# Mutating a nanobody against a FeoA domain protein

The target is a FeoA domain protein from Planctomycetaceae: MRTLRQLGRGETGTVVEVRGEDAVAIRLMEMGITEGESMTFRGAAPLGDPLEFLLRGYHLSLRASEADRVVISES

The starting nanobody, numbered sequentially along its chain: QVQLQESGGGLVQAGGSLRLSCAASGTTYSFYMMGWYRQAPGKEREFVAAIDDDGIPNYADSVKGRFTISRDNAKNTVYLQMNSLKPEDTAVYYCAVQDDVSTGVPGDLYWGQGTQVTVSS

Predicted structure:
Amino acid sequence: MRTLRQLGRGETGTVVEVRGEDAVAIRLMEMGITEGESMTFRGAAPLGDPLEFLLRGYHLSLRASEADRVVISES
Amino acid sequence: QVQLQESGGGLVQAGGSLRLSCAASGTTYSFYMMGWYRQAPGKEREFVAAIDDDGIPNYADSVKGRFTISRDNAKNTVYLQMNSLKPEDTAVYYCAVQDDVSTGVPGDLYWGQGTQVTVSS
Repeated sequence: MRTLRQLGRGETGTVVEVRGEDAVAIRLMEMGITEGESMTFRGAAPLGDPLEFLLRGYHLSLRASEADRVVISES
Repeated sequence: QVQLQESGGGLVQAGGSLRLSCAASGTTYSFYMMGWYRQAPGKEREFVAAIDDDGIPNYADSVKGRFTISRDNAKNTVYLQMNSLKPEDTAVYYCAVQDDVSTGVPGDLYWGQGTQVTVSS
């Protein structure tokens, strides 16, 4: 199974689920990271983390550990 | 306002070692990412190494096995141990730190003024 962390620059994945039942998972879903959404990896910050994604025309920055919480479907 | 103070640069013979330090002041928070870039004359700045707040490092291929990054979160300080130095490591080394990421919004990135490392053959 792939996660957002495993996308290459410019690749798009479709969200299947957000792993976990903790505050981190809740915050990710409140940002719009929910089943069926498309997310595109834009690139890493200068020190390699956090990671920048595009979701519905918005830029979102996630820690690499948070991106690993987001399961995506295979293209 | 965050201030970064690099130290430990200088002149060293090829094969030698140096240890760089960068202390952050002017903040009450720990940083998410801390690390180093370098810039040789006539070249673009290039990534050297970074370390996250759990102590997990990442290195440029050109320095793996020779350089070791570490951090002391109580002192808001990041270190770069540079062993087996080569003339091509000659550059100004810049400390960089990244504030934590709020949900969906990136934190600020801060840069030091740089410290010169010169490796003679």

Every structure and binding outcome here is a computed prediction, not a measurement.

1. Q: The nanobody's Y29, in CDR1, makes no lasting contact with the target. What does Y29S do?

A: Predicted binding is essentially unchanged, so the starting design stays. Serine makes no lasting contact either, which suggests that the aromatic ring contributes little to this interface.

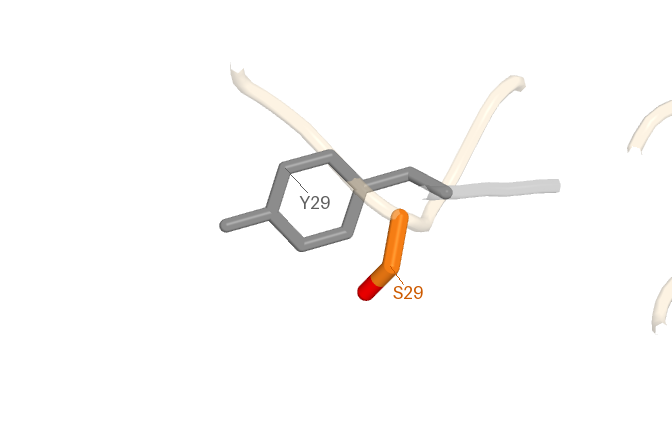
Y29S, with no target residue near enough to draw; close-ups show old side chains in gray, new ones in orange and target residues in blue. Throughout, dashed lines are the polar contacts of just the one model drawn; only those that persist from model to model count as bonds in the text.

2. Q: G35, in CDR1, just grazes the target's L47. What happens with G35L?

A: Predicted binding is sharply reduced, and the mutant has no reliable bound structure. Glycine has no side chain, so a leucine here probably takes up room that the target's L47 needs.

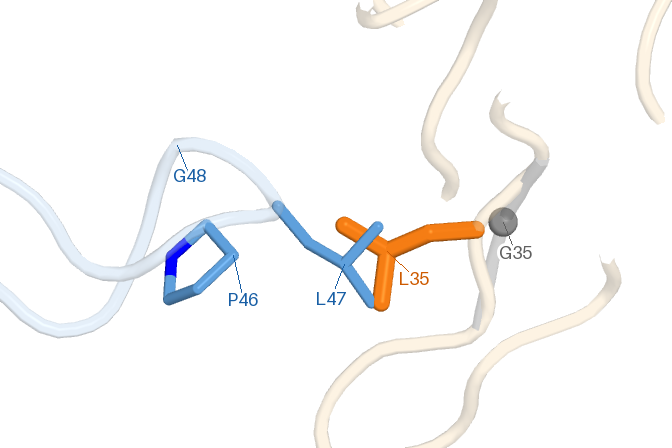
G35L overlaid on the earlier design's pose, with target residues P46, L47 and G48.

3. Q: A50, in CDR2, rests against the target's L47. How does A50W fare?

A: It is expected to hurt badly, and no convincing complex emerges. Alanine's methyl group already reaches the target, so tryptophan's double ring likely crowds L47 out.

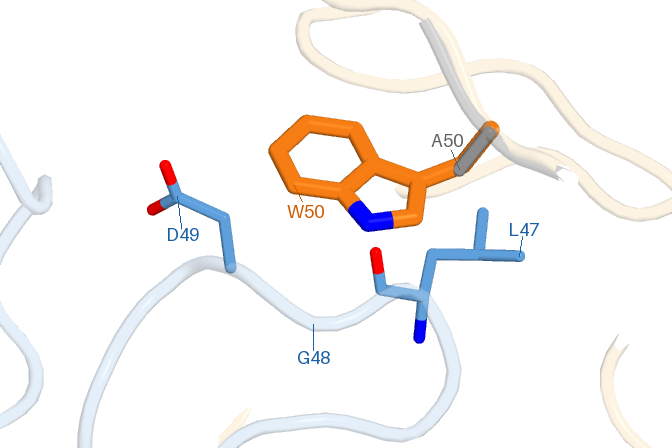
A50W overlaid on the earlier design's pose, with target residues L47, G48 and D49.

4. Q: Y32, in CDR1, hydrogen-bonds to the target's D49 and lies against its D49, P50 and R63. What is the effect of Y32T?

A: Predicted binding falls steeply, and the mutant cannot be placed on the target with confidence. Threonine is short and branches close to the backbone, so it probably cannot cover the surface that tyrosine does.

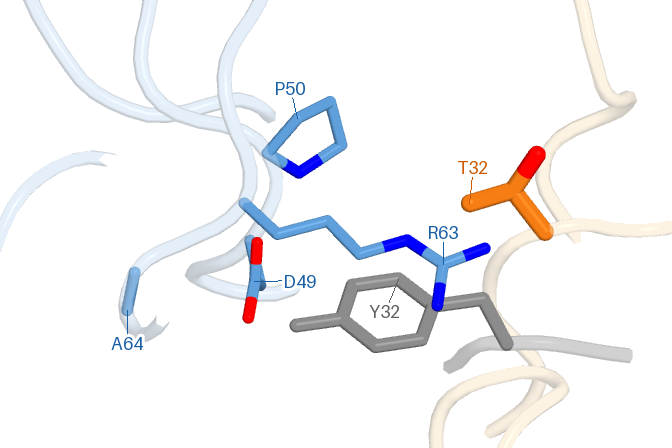
Y32T, with target residues D49, P50, R63 and A64.

5. Q: D100, in CDR3, forms a salt bridge with the target's R63. What about D100R?

A: This mutation is expected to hurt a great deal, and it leaves no dependable binding arrangement. The likely cause is the charge reversal, which removes an attraction and sets two positive side chains near each other.

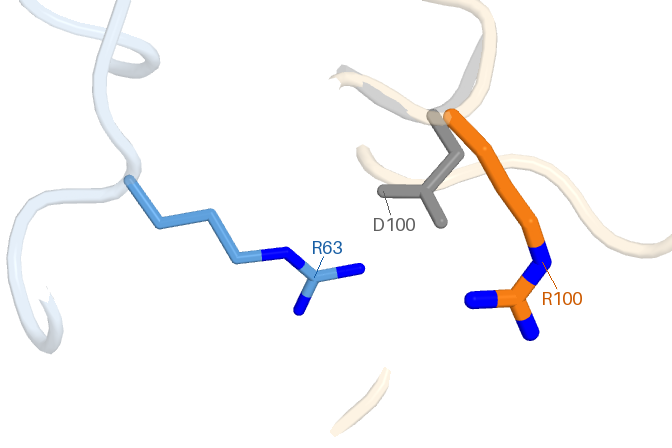
D100R overlaid on the earlier design's pose, with target residue R63.

6. Q: S102, in CDR3, brushes the target's S61. What does S102L do?

A: Predicted binding is improved, and this mutant becomes the best design so far. The leucine has no persistent contact with the target, so the contacts do not explain the gain. An effect on the shape of CDR3 is one possibility.

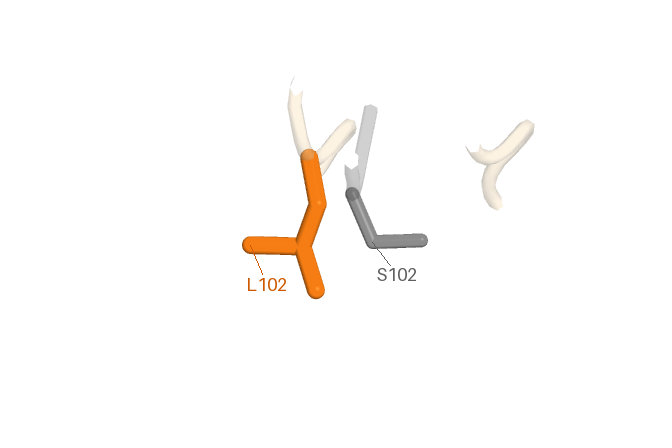
S102L, with no target residue near enough to draw.

7. Q: M34, in CDR1, has only a glancing contact with the target's L47. How does M34W compare with the best design so far?

A: It is expected to hurt and is dropped. Tryptophan touches L47 just as lightly. This position usually points into a nanobody's core, so the extra bulk may disturb the support for neighboring interface residues.

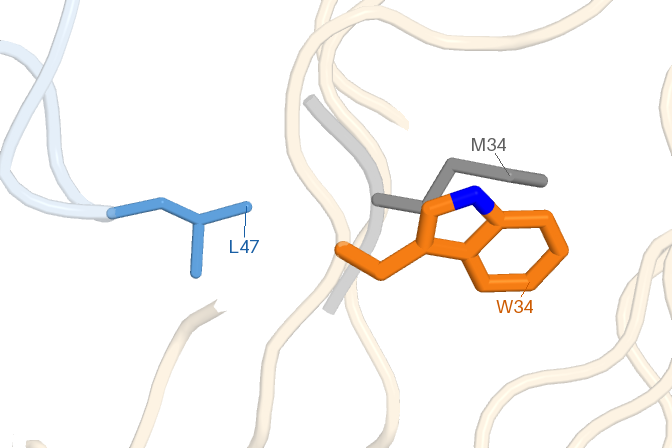
M34W, with target residue L47.

8. Q: The nanobody's M33, also in CDR1, sits against the target's L47 and D49. What follows from M33L?

A: Predicted binding is greatly reduced, with no trustworthy model of the complex. Both side chains are hydrophobic and similar in size, so shape may be the issue: flexible, unbranched methionine can fit where a forked leucine may not.

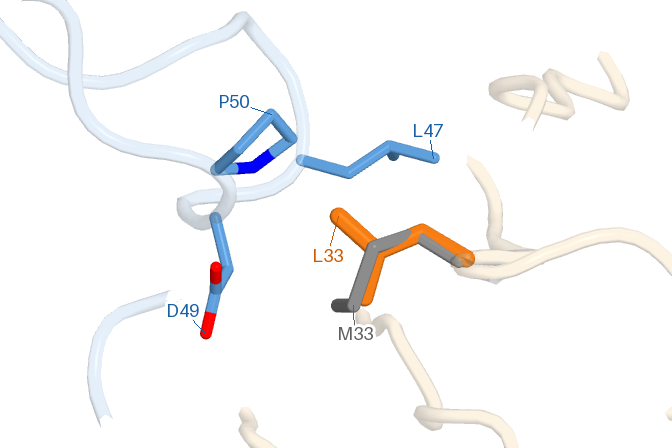
M33L overlaid on the earlier design's pose, with target residues L47, D49 and P50.

9. Q: In CDR3, V101 contacts the target's P50 and makes a backbone hydrogen bond to its R63, while G104 hydrogen-bonds backbone to backbone with its S61. What do V101I and G104L do together?

A: The pair is expected to hurt severely. I101 has no stable contact, and L104 lies against the target's M31 and L60, with both hydrogen bonds gone. The added bulk may shift the loop off the target's strand, though neither mutation can be blamed individually.

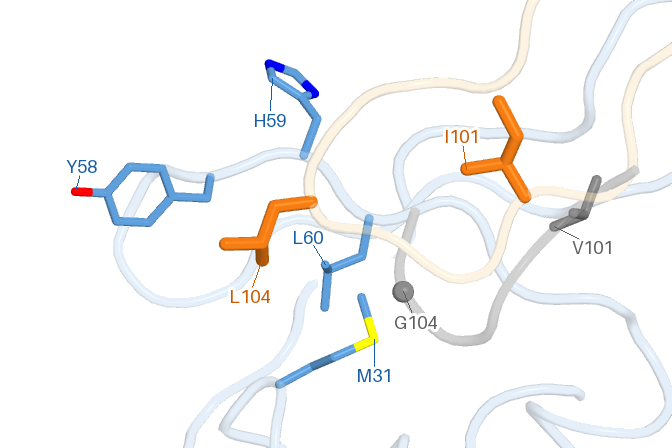
V101I and G104L, with the old binder overlaid on the new pose and target residues M31, Y58, H59 and L60.

10. Q: Neither Y29 in CDR1 nor L102 in CDR3 holds a contact with the target. What happens with Y29F plus L102S?

A: A large drop in predicted binding follows. F29 still has no regular contact, and S102 again brushes the target's S61. Undoing the helpful S102L plausibly contributes, but Y29F is not tested alone, and the contacts do not account for so large a loss.

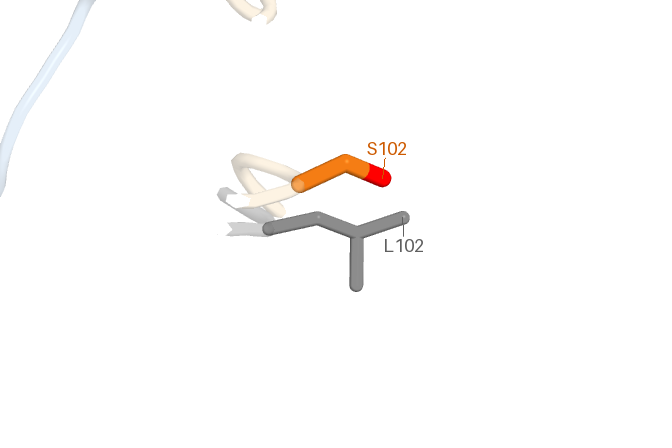
L102S, with no target residue near enough to draw.

11. Q: In CDR3, V105 lightly touches the target's S61, and P106 presses against it. How do V105I and P106A fare together?

A: They are expected to help, and both join S102L in the best design so far. I105 still only skims S61, while A106 grazes the target's P50 and S61. Removing proline's rigid ring might let the loop settle better, but the contacts show no clear cause, and the credit cannot be divided.

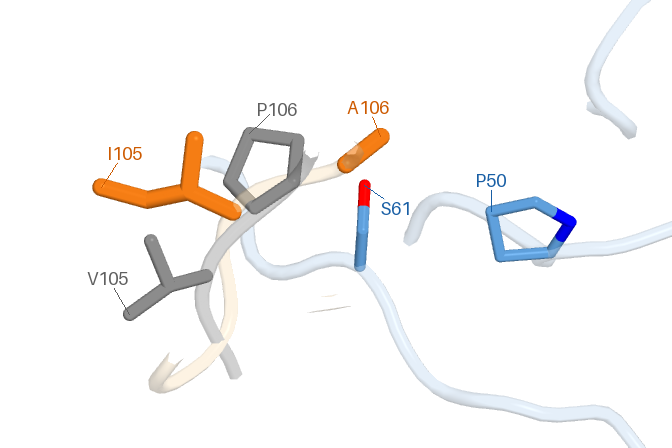
V105I and P106A, with target residues P50 and S61.

12. Q: The nanobody's Y32 still hydrogen-bonds to the target's D49 and covers its D49, P50 and R63. What does Y32M do?

A: Predicted binding is improved, and the mutation is carried forward. Methionine loses the hydrogen bond but keeps contact with all three residues. Elsewhere, the nanobody's L109 gains contact with the target's L47, while its F47 loses that contact. Taken with Y32T, this suggests that position 32 needs reach and packing more than a hydroxyl group.

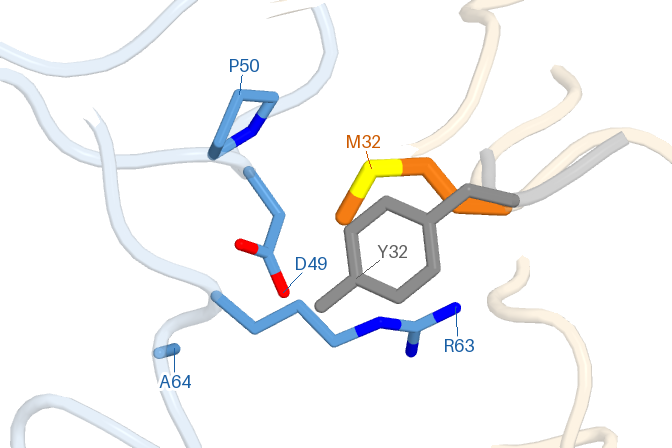
Y32M, with target residues D49, P50, R63 and A64.

13. Q: S30, in CDR1, does not consistently touch the target. What is the effect of S30I?

A: Predicted binding stays about level, and the mutation is not kept. Isoleucine finds no regular partner either, so its hydrophobic surface probably goes unused.

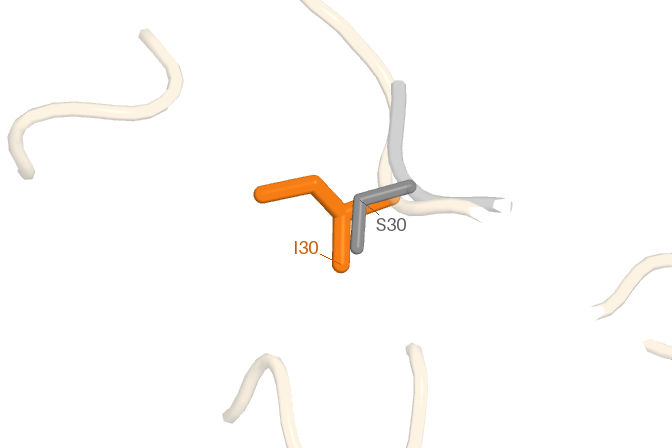
S30I, with no target residue near enough to draw.

14. Q: Y29 in CDR1 and D52 in CDR2 both lack lasting target contacts. What about Y29S with D52S?

A: The pair makes little difference to predicted binding, and the best design so far stands. Neither serine engages the target, consistent with both positions lying outside the main interface.

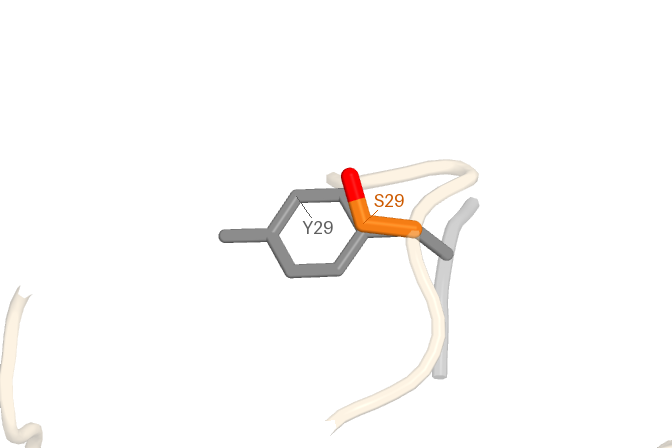
Y29S, with no target residue near enough to draw.

15. Q: The nanobody's D52 has no regular target contact, and T103, in CDR3, now only grazes the target's M31. What do D52S and T103R do?

A: Predicted binding is again about the same, so neither is adopted. S52 gains no contact, and R103 touches M31 only lightly. The new positive charge apparently finds no partner.

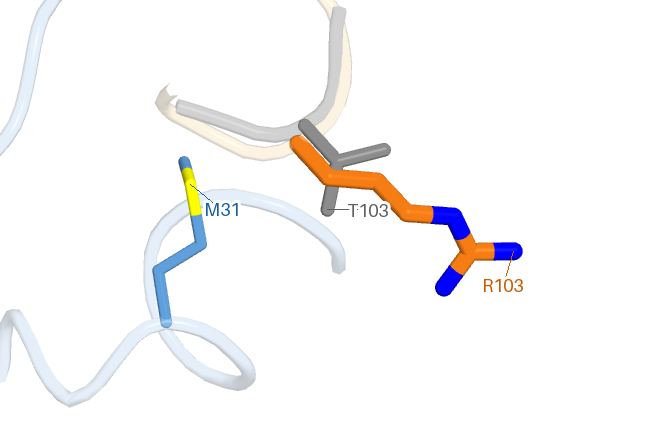
T103R, with target residue M31.

16. Q: The nanobody's S30 makes no lasting contact, and its T103 skims the target's M31. What happens when S30I and T103R are combined?

A: Predicted binding is heavily reduced, and no reliable complex is found. S30I is neutral alone, as is T103R alongside D52S, and the contacts do not explain the difference. Mutations tolerated in one setting may not be tolerated in another.

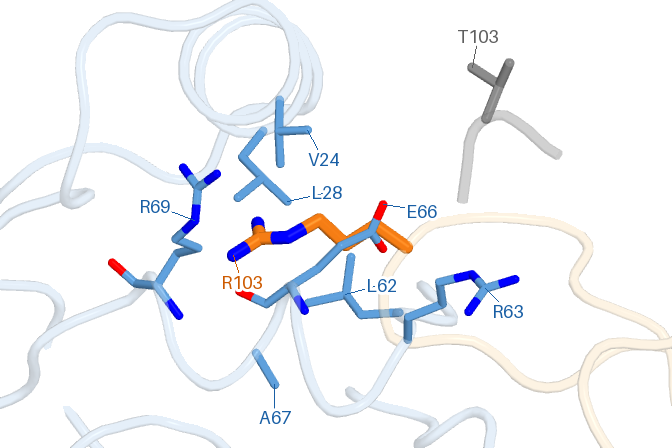
T103R overlaid on the earlier design's pose, with target residues V24, L28, L62, R63, E66, A67 and R69.

The best design overall is mutant 12, carrying Y32M, S102L, V105I and P106A: QVQLQESGGGLVQAGGSLRLSCAASGTTYSFMMMGWYRQAPGKEREFVAAIDDDGIPNYADSVKGRFTISRDNAKNTVYLQMNSLKPEDTAVYYCAVQDDVLTGIAGDLYWGQGTQVTVSS

Its predicted binding is much improved over the start, although confidence in the modelled interface is only moderate.

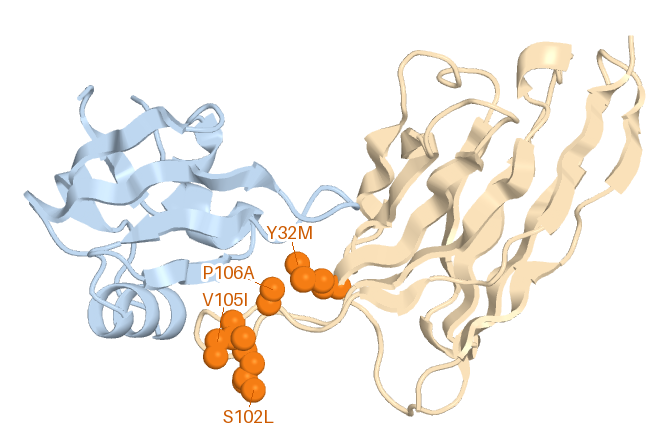
The final complex, with the target in pale blue, the nanobody in pale orange and side chains that differ from the start as orange spheres.

So what does this target want from a binder? The predictions favor a snug, largely hydrophobic cradle for its P46 and L47. The nanobody's M33, Y37, A50, A96 and L109 surround L47, while Y37 and L109 also contact P46, with Y37 hydrogen-bonding to its backbone. Small residues are favored at nanobody positions 35 and 50, and methionine at 33 and 34.

Over the target's D49, P50 and R63, the predictions favor a long, flexible side chain at nanobody position 32, where methionine does best of those tried. The nanobody's Q98 and V101 add packing against P50. The target's R63 calls for negative charge, supplied by the nanobody's D53 and D100.

In CDR3, the favored design keeps G104 and its backbone hydrogen bond to the target's S61. It also has L102 and the I105 and A106 pair, whose predicted benefits have no clear contact behind them.

The predictions argue against adding bulk around the target's L47, shortening nanobody position 32 to threonine, making position 100 positive, or enlarging 101 and 104 together. Nanobody positions 29, 30, 52 and 103 tolerate some changes, but each new combination needs its own check.